The binder covers a patch of strands and loops on an Ig-like domain-containing protein from Neoptera, the winged insects that can fold their wings. On this surface, valines, prolines and a leucine lie among polar and charged side chains.

Target sequence: MFSGVIFLTLLLGVRAEDDTSGPVFVREPPNRIDFSNTTGAVVECSAHGNPTPDIIWVRSDGTAVGDVPGLRQVLANGNLVFPPFRAEDYRQEVHAQVYVCLAKNSVGSVHSRDVNVRAGWW

Starting minibinder, 89 residues: MKRYKLRKPNGKVVYLTLVEEKSYDDYYLAVFEDEDGKTYIATTRGEKDGKAYVTIIDEDGNKVAEEPYEGKVDDAEEVIEFIKENVLQ

Backbone model:
Amino acid sequence: MFSGVIFLTLLLGVRAEDDTSGPVFVREPPNRIDFSNTTGAVVECSAHGNPTPDIIWVRSDGTAVGDVPGLRQVLANGNLVFPPFRAEDYRQEVHAQVYVCLAKNSVGSVHSRDVNVRAGWW
Amino acid sequence: MKRYKLRKPNGKVVYLTLVEEKSYDDYYLAVFEDEDGKTYIATTRGEKDGKAYVTIIDEDGNKVAEEPYEGKVDDAEEVIEFIKENVLQ
Repeated sequence: MFSGVIFLTLLLGVRAEDDTSGPVFVREPPNRIDFSNTTGAVVECSAHGNPTPDIIWVRSDGTAVGDVPGLRQVLANGNLVFPPFRAEDYRQEVHAQVYVCLAKNSVGSVHSRDVNVRAGWW
Repeated sequence: MKRYKLRKPNGKVVYLTLVEEKSYDDYYLAVFEDEDGKTYIATTRGEKDGKAYVTIIDEDGNKVAEEPYEGKVDDAEEVIEFIKENVLQ
């Protein structure tokens, strides 16, 4: 066994880790979102945990999604935004896609239900 | 931090703080939050009858403001000033 100084140092640090908790969704996105190209949509995702979880959007295959100028924006607060768009700017891989919200911190990760997104003209 | 007044179509008033901006070659997007932390998105990507608009959507996807915009969509200063003067108070 190593010295008591090593154990005492570890005990003094334990309080921060004892207060940690894995992510739990506060606002989990819905299973289906339909929206008009004239209104757009905001898809909320937020989670509680300690440390505060990071929100990452992924496709159903696990690949991360990012911004597509004018069509899809990932906000600093974790929300996924589909701005209003012109019909000629429709992208199937953006506007007819299954998304998943992933919440992750140092303790663990959780993923949301599938979010079936579909935009149209109405 | 400057707060901007928005009167929604239902008559309710919210006070918004600008928290994030994104400017691209073909559009502008501004993220606002109200006093309860709810997100509002203002963007030049709105279109009606082939004309560009600045629209504001709430976090439920409801359009709560819409104004024609004929300025440069990639000039963030012009767009945010238009929003402040014509869409918000």

All structures and binding effects here are model predictions, and experiments might show something different. Each round alters the running best, initially the starting design, and is judged against it.

## Round 1: position 24

Problem: The starting design has no reliable pose, so its contacts are unknown. What does Y to W at position 24, in binder strand 2, do?

Solution: The replacement is predicted to strengthen binding and gives a new running best. W24 rests against target P69 and Q73, where its broader ring probably helps seat the binder.

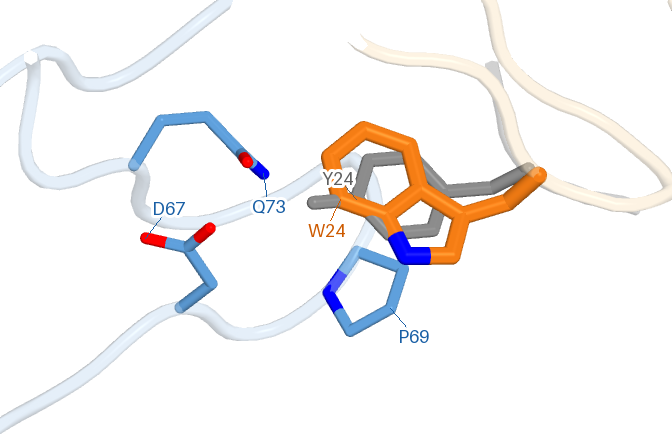
Y to W at position 24 (old side chain gray, new orange), with target D67, P69 and Q73 in blue. Throughout, dashed lines are the polar contacts of just the one model drawn; the text follows the consensus of the predictions, so the two can differ.

## Round 2: position 59

Problem: Binder loop residue E59 lies against target E44, which has the same charge. What follows from E to Q at position 59?

Solution: The modelled interaction gets much stronger, and Q59 is carried forward. It hydrogen-bonds to E44 while still packing there, and binder W24 now also reaches target D67. The neutral amide likely turns repulsion into attraction.

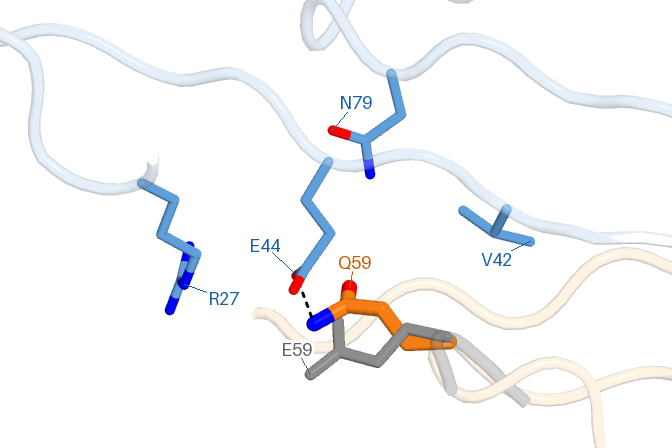
E to Q at position 59, with target R27, V42, E44 and N79.

## Round 3: position 63

Problem: Binder loop residue K63 grazes target T38. How does K to R at position 63 fare?

Solution: It is predicted to diminish binding and is dropped. Yet R63 hydrogen-bonds to the T38 backbone, and binder K22 gains packing on target Q73. These contacts do not explain the loss.

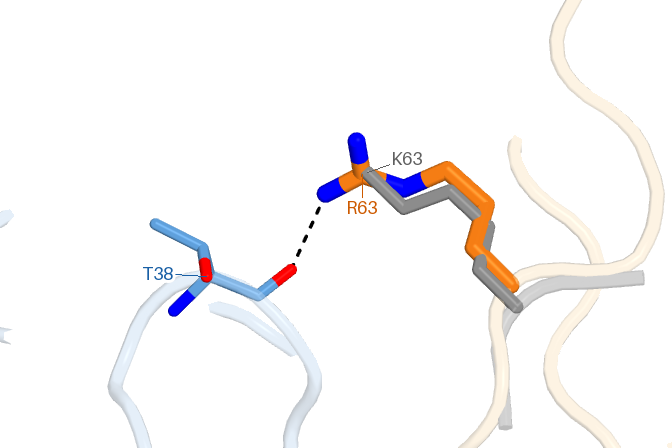
K to R at position 63, with target T38.

## Round 4: positions 24, 58 and 63

Problem: Binder W24 covers target D67, P69 and Q73, while binder D58 and K63 just brush target V42 and T38, respectively. What comes of W to E at position 24, D to I at position 58 and K to S at position 63?

Solution: Modelled binding gets much weaker, so none is kept. The pose shifts, and E24 and I58 make no lasting contact. Binder S63 packs on target T39 and bonds to its backbone, and some other packing appears, but binder Y27, T39 and R45 lose links to target P83, N77 and G70, respectively. Losing the ring is a plausible cause, though no replacement is isolated.

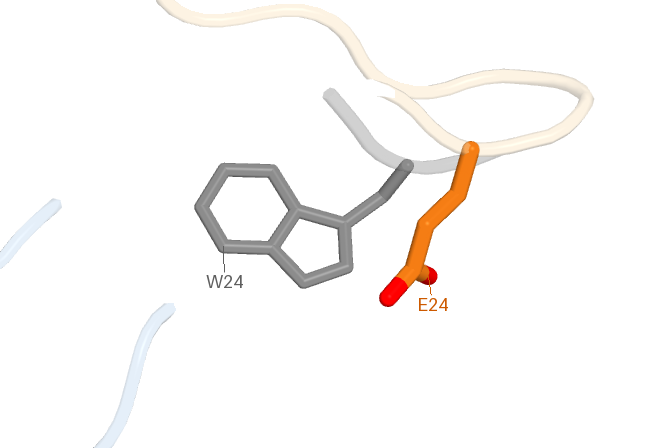
W to E at position 24, with the old binder overlaid on the new pose and no target residue close enough to draw.

## Round 5: position 18

Problem: L18, in binder strand 2, has no stable contact with the target. Does L to F at position 18 matter?

Solution: The replacement is predicted to weaken binding and is discarded. F18 makes no stable contact either, but binder W24 loses target D67. The bulkier ring may disturb the strand they share.

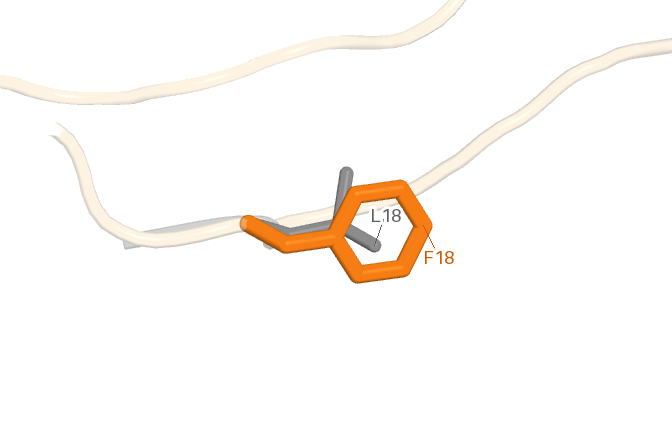
L to F at position 18, with no target residue close enough to draw.

## Round 6: position 29

Problem: L29, in binder strand 3, packs against target Q73. What happens with L to K at position 29?

Solution: Predicted binding weakens sharply, so L29 stays. No reliable pose remains. Lysine probably lacks leucine's snug nonpolar fit, and its charge would be costly to bury.

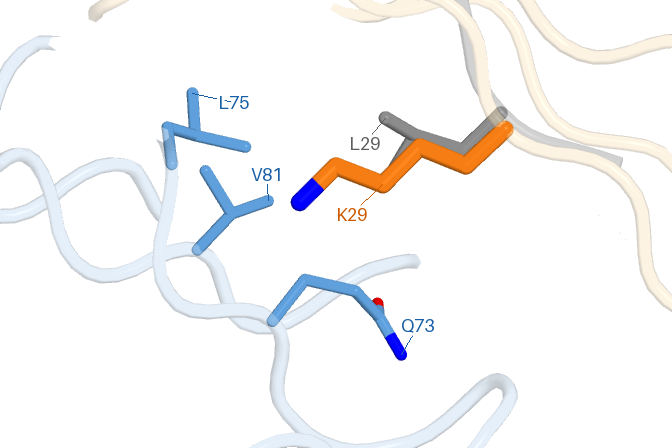
L to K at position 29, overlaid on the earlier pose, with target Q73, L75 and V81.

## Round 7: position 22

Problem: K22, in binder strand 2, packs and forms a salt bridge with target D67, and hydrogen-bonds to the target V74 backbone. What about K to A at position 22?

Solution: This is predicted to diminish binding greatly and is not kept. The model finds no dependable pose. Alanine has neither the reach nor the charge for those links, which likely anchor the strand.

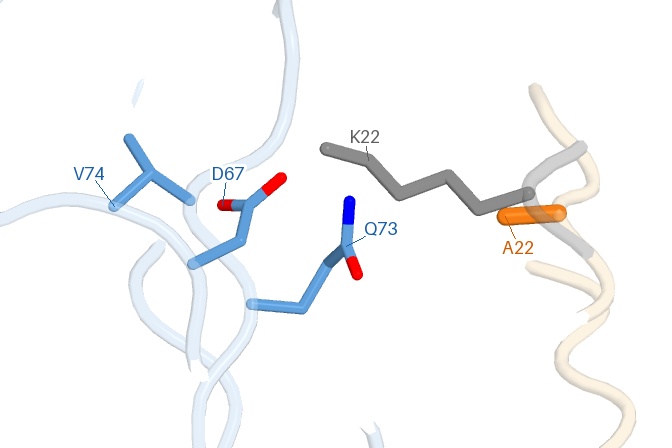
K to A at position 22, with target D67, Q73 and V74.

## Round 8: position 20

Problem: E20, in binder strand 2, rests on target A76 and hydrogen-bonds to its backbone. What does E to D at position 20 bring?

Solution: The modelled interaction gets far weaker, and E20 remains. D20 has no lasting target contact, and binder W24 loses target D67. One carbon shorter, aspartate probably cannot reach the backbone.

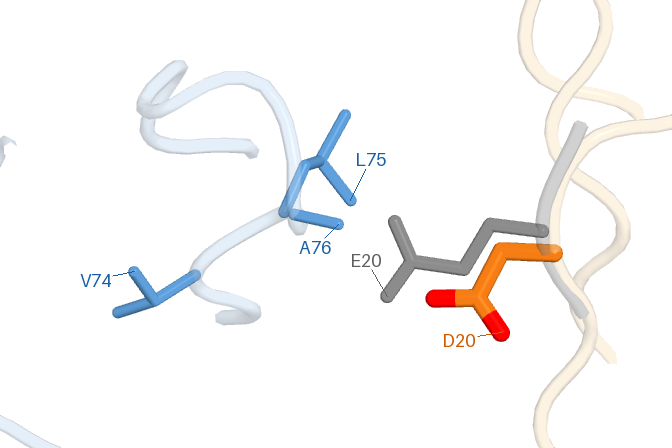
E to D at position 20, with target V74, L75 and A76.

## Round 9: position 27

Problem: Y27, in binder strand 3, lies across target P69, G70 and P83. How does Y to N at position 27 compare?

Solution: A large drop in binding is predicted, so Y27 stays. N27 only skims G70. Aromatic rings pack well against prolines, and a small amide likely cannot span these two.

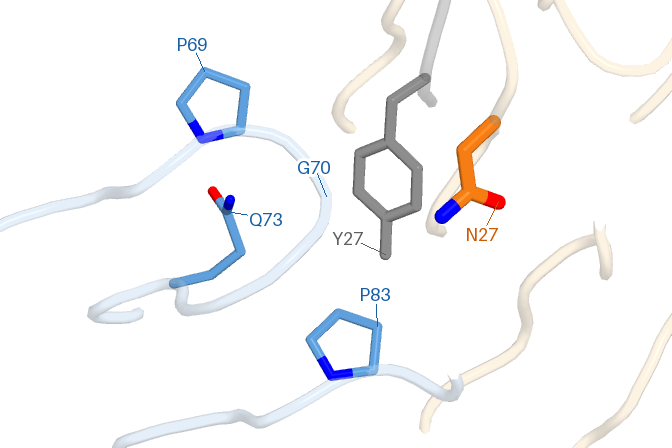
Y to N at position 27, with target P69, G70, Q73 and P83.

## Round 10: position 20

Problem: Binder E20 still holds target A76 by packing and a backbone hydrogen bond. What results from E to Q at position 20?

Solution: It is predicted to weaken binding greatly and is set aside. Q20 merely grazes target L75 and A76, while binder K22 loses its bond to target V74 and binder W24 loses target D67. Together with round 8, this suggests that both length and charge matter, a carboxylate being the stronger hydrogen-bond acceptor.

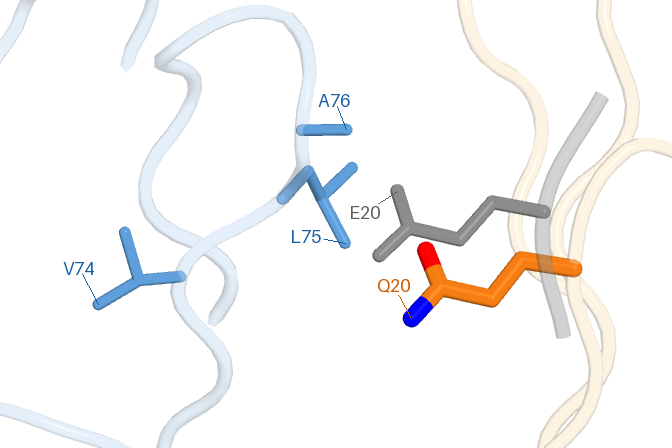
E to Q at position 20, with target V74, L75 and A76.

## Round 11: positions 41, 63 and 84

Problem: I41, in binder strand 4, packs on target V81, binder K63 brushes target T38, and K84, in the binder's helix, has no stable contact. What follows from I to V at position 41, K to R at position 63 and K to I at position 84?

Solution: The set is predicted to boost binding, and all three enter the running best. V41 still meets V81, R63 bonds to the T38 backbone, and I84 makes no stable contact. R63 alone was unfavorable in round 3, so the benefit may come from the other two or from the combination; the contacts cannot say which.

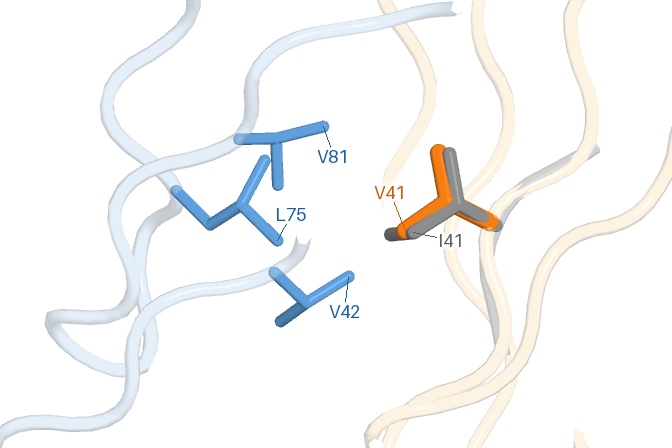
I to V at position 41, with target V42, L75 and V81.

## Round 12: position 29

Problem: Binder L29 sits against target Q73. What is the effect of L to V at position 29?

Solution: Modelled binding becomes much weaker, and leucine is retained. There is no trustworthy pose. Valine is nonpolar too, but its shorter, differently branched side chain probably fits poorly.

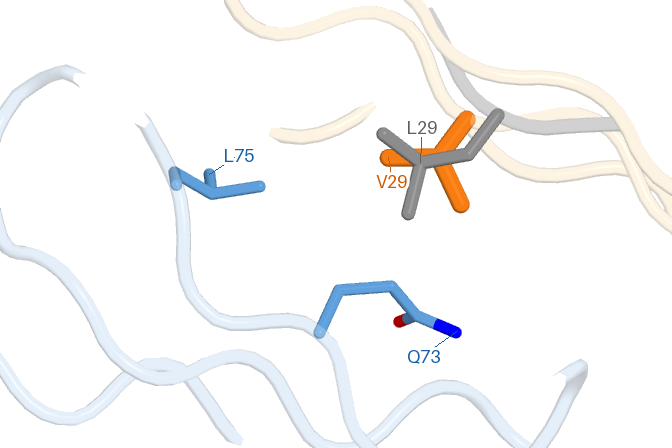
L to V at position 29, with target Q73 and L75.

## Round 13: positions 15, 31 and 74

Problem: V31, in binder strand 3, packs on target L75, while binder Y15 and D74 have no lasting contacts. What comes of Y to E at position 15, V to A at position 31 and D to S at position 74?

Solution: Predicted binding is about the same, and the running best stands. A31 hardly reaches L75, and E15 and S74 make no lasting contact. New packing of binder T55 on target P84 and binder I57 on target A41 may compensate.

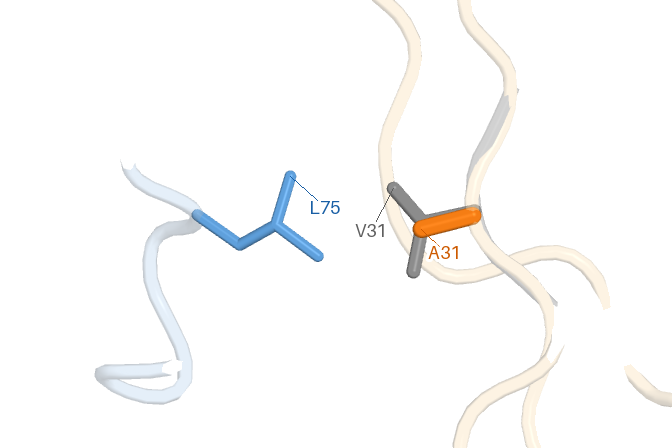
V to A at position 31, with target L75.

## Round 14: positions 8, 10 and 86

Problem: Binder K8 (strand 1), N10 (a loop) and N86 (the helix) make no steady contact. How do K to L at position 8, N to D at position 10 and N to K at position 86 fare together?

Solution: The modelled interaction gets weaker, so none is carried forward. The new residues also lack steady contacts, leaving the loss unexplained.

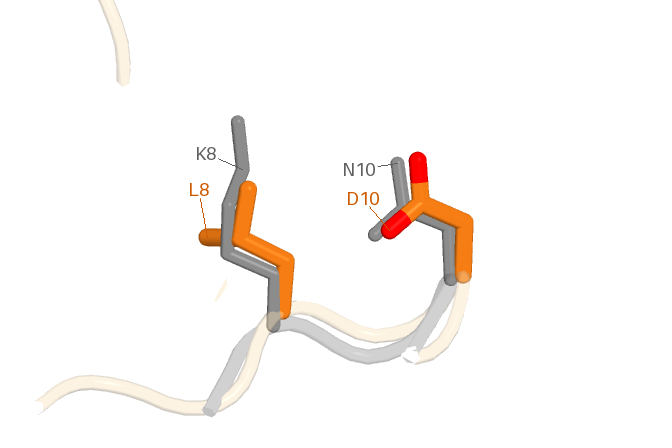
K to L at position 8 and N to D at position 10, with no target residue close enough to draw.

## Round 15: position 19

Problem: V19, in binder strand 2, does not engage the target. What does V to T at position 19 do?

Solution: Modelled binding hardly changes, and V19 stays. T19 is likewise unengaged, and its similar shape probably preserves the strand.

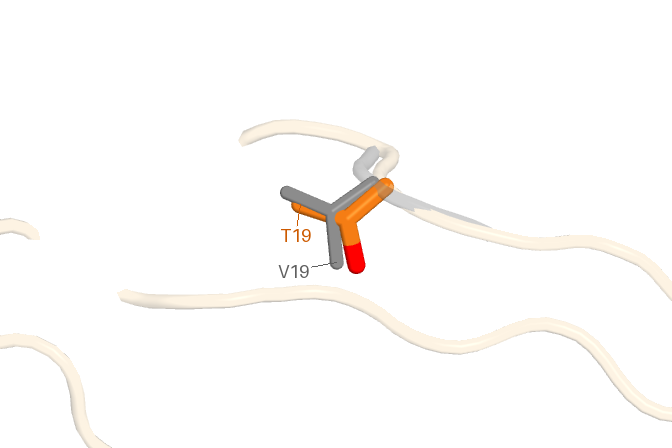
V to T at position 19, with no target residue close enough to draw.

## Round 16: position 47

Problem: Binder loop residue E47 forms a salt bridge with target R86. What happens with E to D at position 47?

Solution: No real change in binding is predicted, so E47 remains. D47 keeps the bridge, perhaps because the loop and the flexible arginine accommodate a shorter acid.

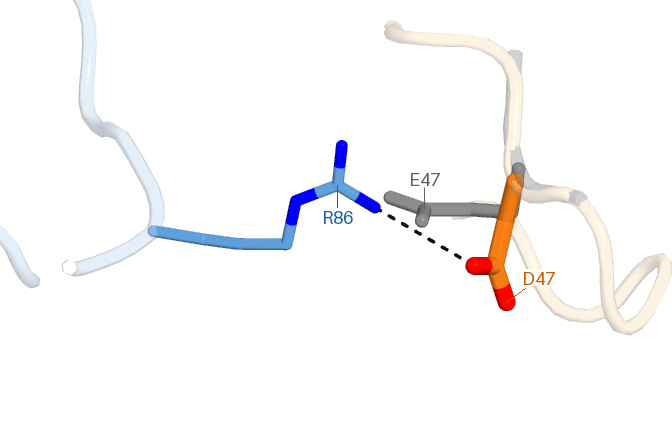
E to D at position 47, with target R86.

## Round 17: position 55

Problem: T55, in binder strand 5, lightly touches target P84. What results from T to M at position 55?

Solution: The replacement is predicted to diminish binding sharply and is dropped. M55 does pack on P84, so the contacts give no explanation. It may crowd its neighbors or support the strand less well.

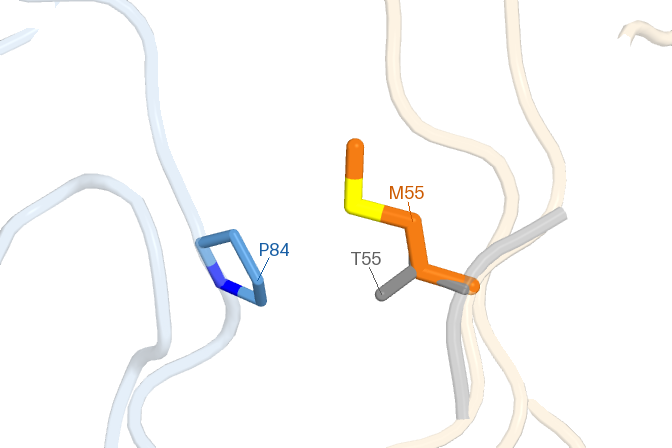
T to M at position 55, with target P84.

## Round 18: position 29

Problem: Binder L29 packs on target Q73. How does L to I at position 29 compare?

Solution: The modelled interaction gets weaker, and L29 stays. I29 still packs on Q73, but binder R45 now lies near the like-charged target R86. Isoleucine costs less than lysine or valine, suggesting that nonpolar bulk helps and leucine's branching fits best.

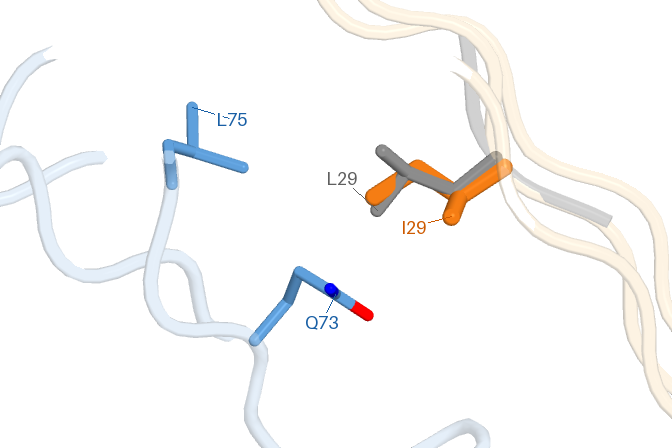
L to I at position 29, with target Q73 and L75.

## The overall best

The best design is that of round 11, carrying W24, V41, Q59, R63 and I84. It has a confident modelled interface and is predicted to bind far more strongly than the start.

Final sequence: MKRYKLRKPNGKVVYLTLVEEKSWDDYYLAVFEDEDGKTYVATTRGEKDGKAYVTIIDQDGNRVAEEPYEGKVDDAEEVIEFIIENVLQ

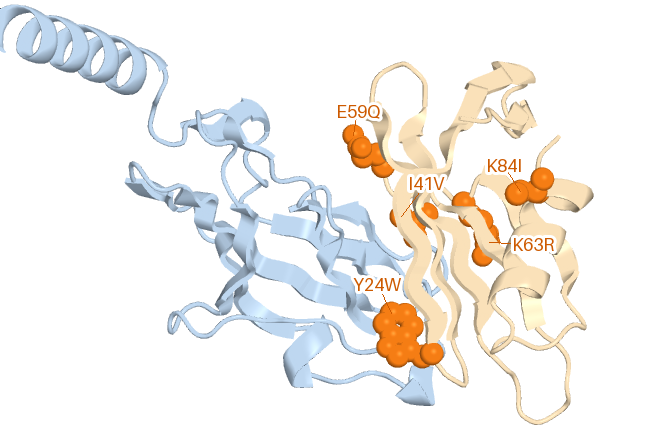
The final complex, with the target pale blue, the binder pale orange and side chains that differ from the start as orange spheres.

## What this target wants

The predictions favor an interface carried by binder strands 2 and 3: glutamate at 20 for the target A76 backbone, lysine at 22 for target D67 and V74, aromatic rings at 24 and 27 for the target's prolines, and leucine at 29 against target Q73. Opposite target E44, they favor a neutral amide at 59, and opposite target R86, either acid serves at 47.

In the model, binder V31, V41 and I57 add nonpolar packing on target L75, V81 and V42, respectively. Binder T39 hydrogen-bonds to target N77 and N79, and binder R45 to the backbone of target G70 and P84. None of these five is tested alone.

The predictions argue against an acid facing target E44, smaller side chains at binder positions 20, 22, 27 and 29, and methionine at 55. They also warn that an added contact need not help, and that residues with no target contact can still matter.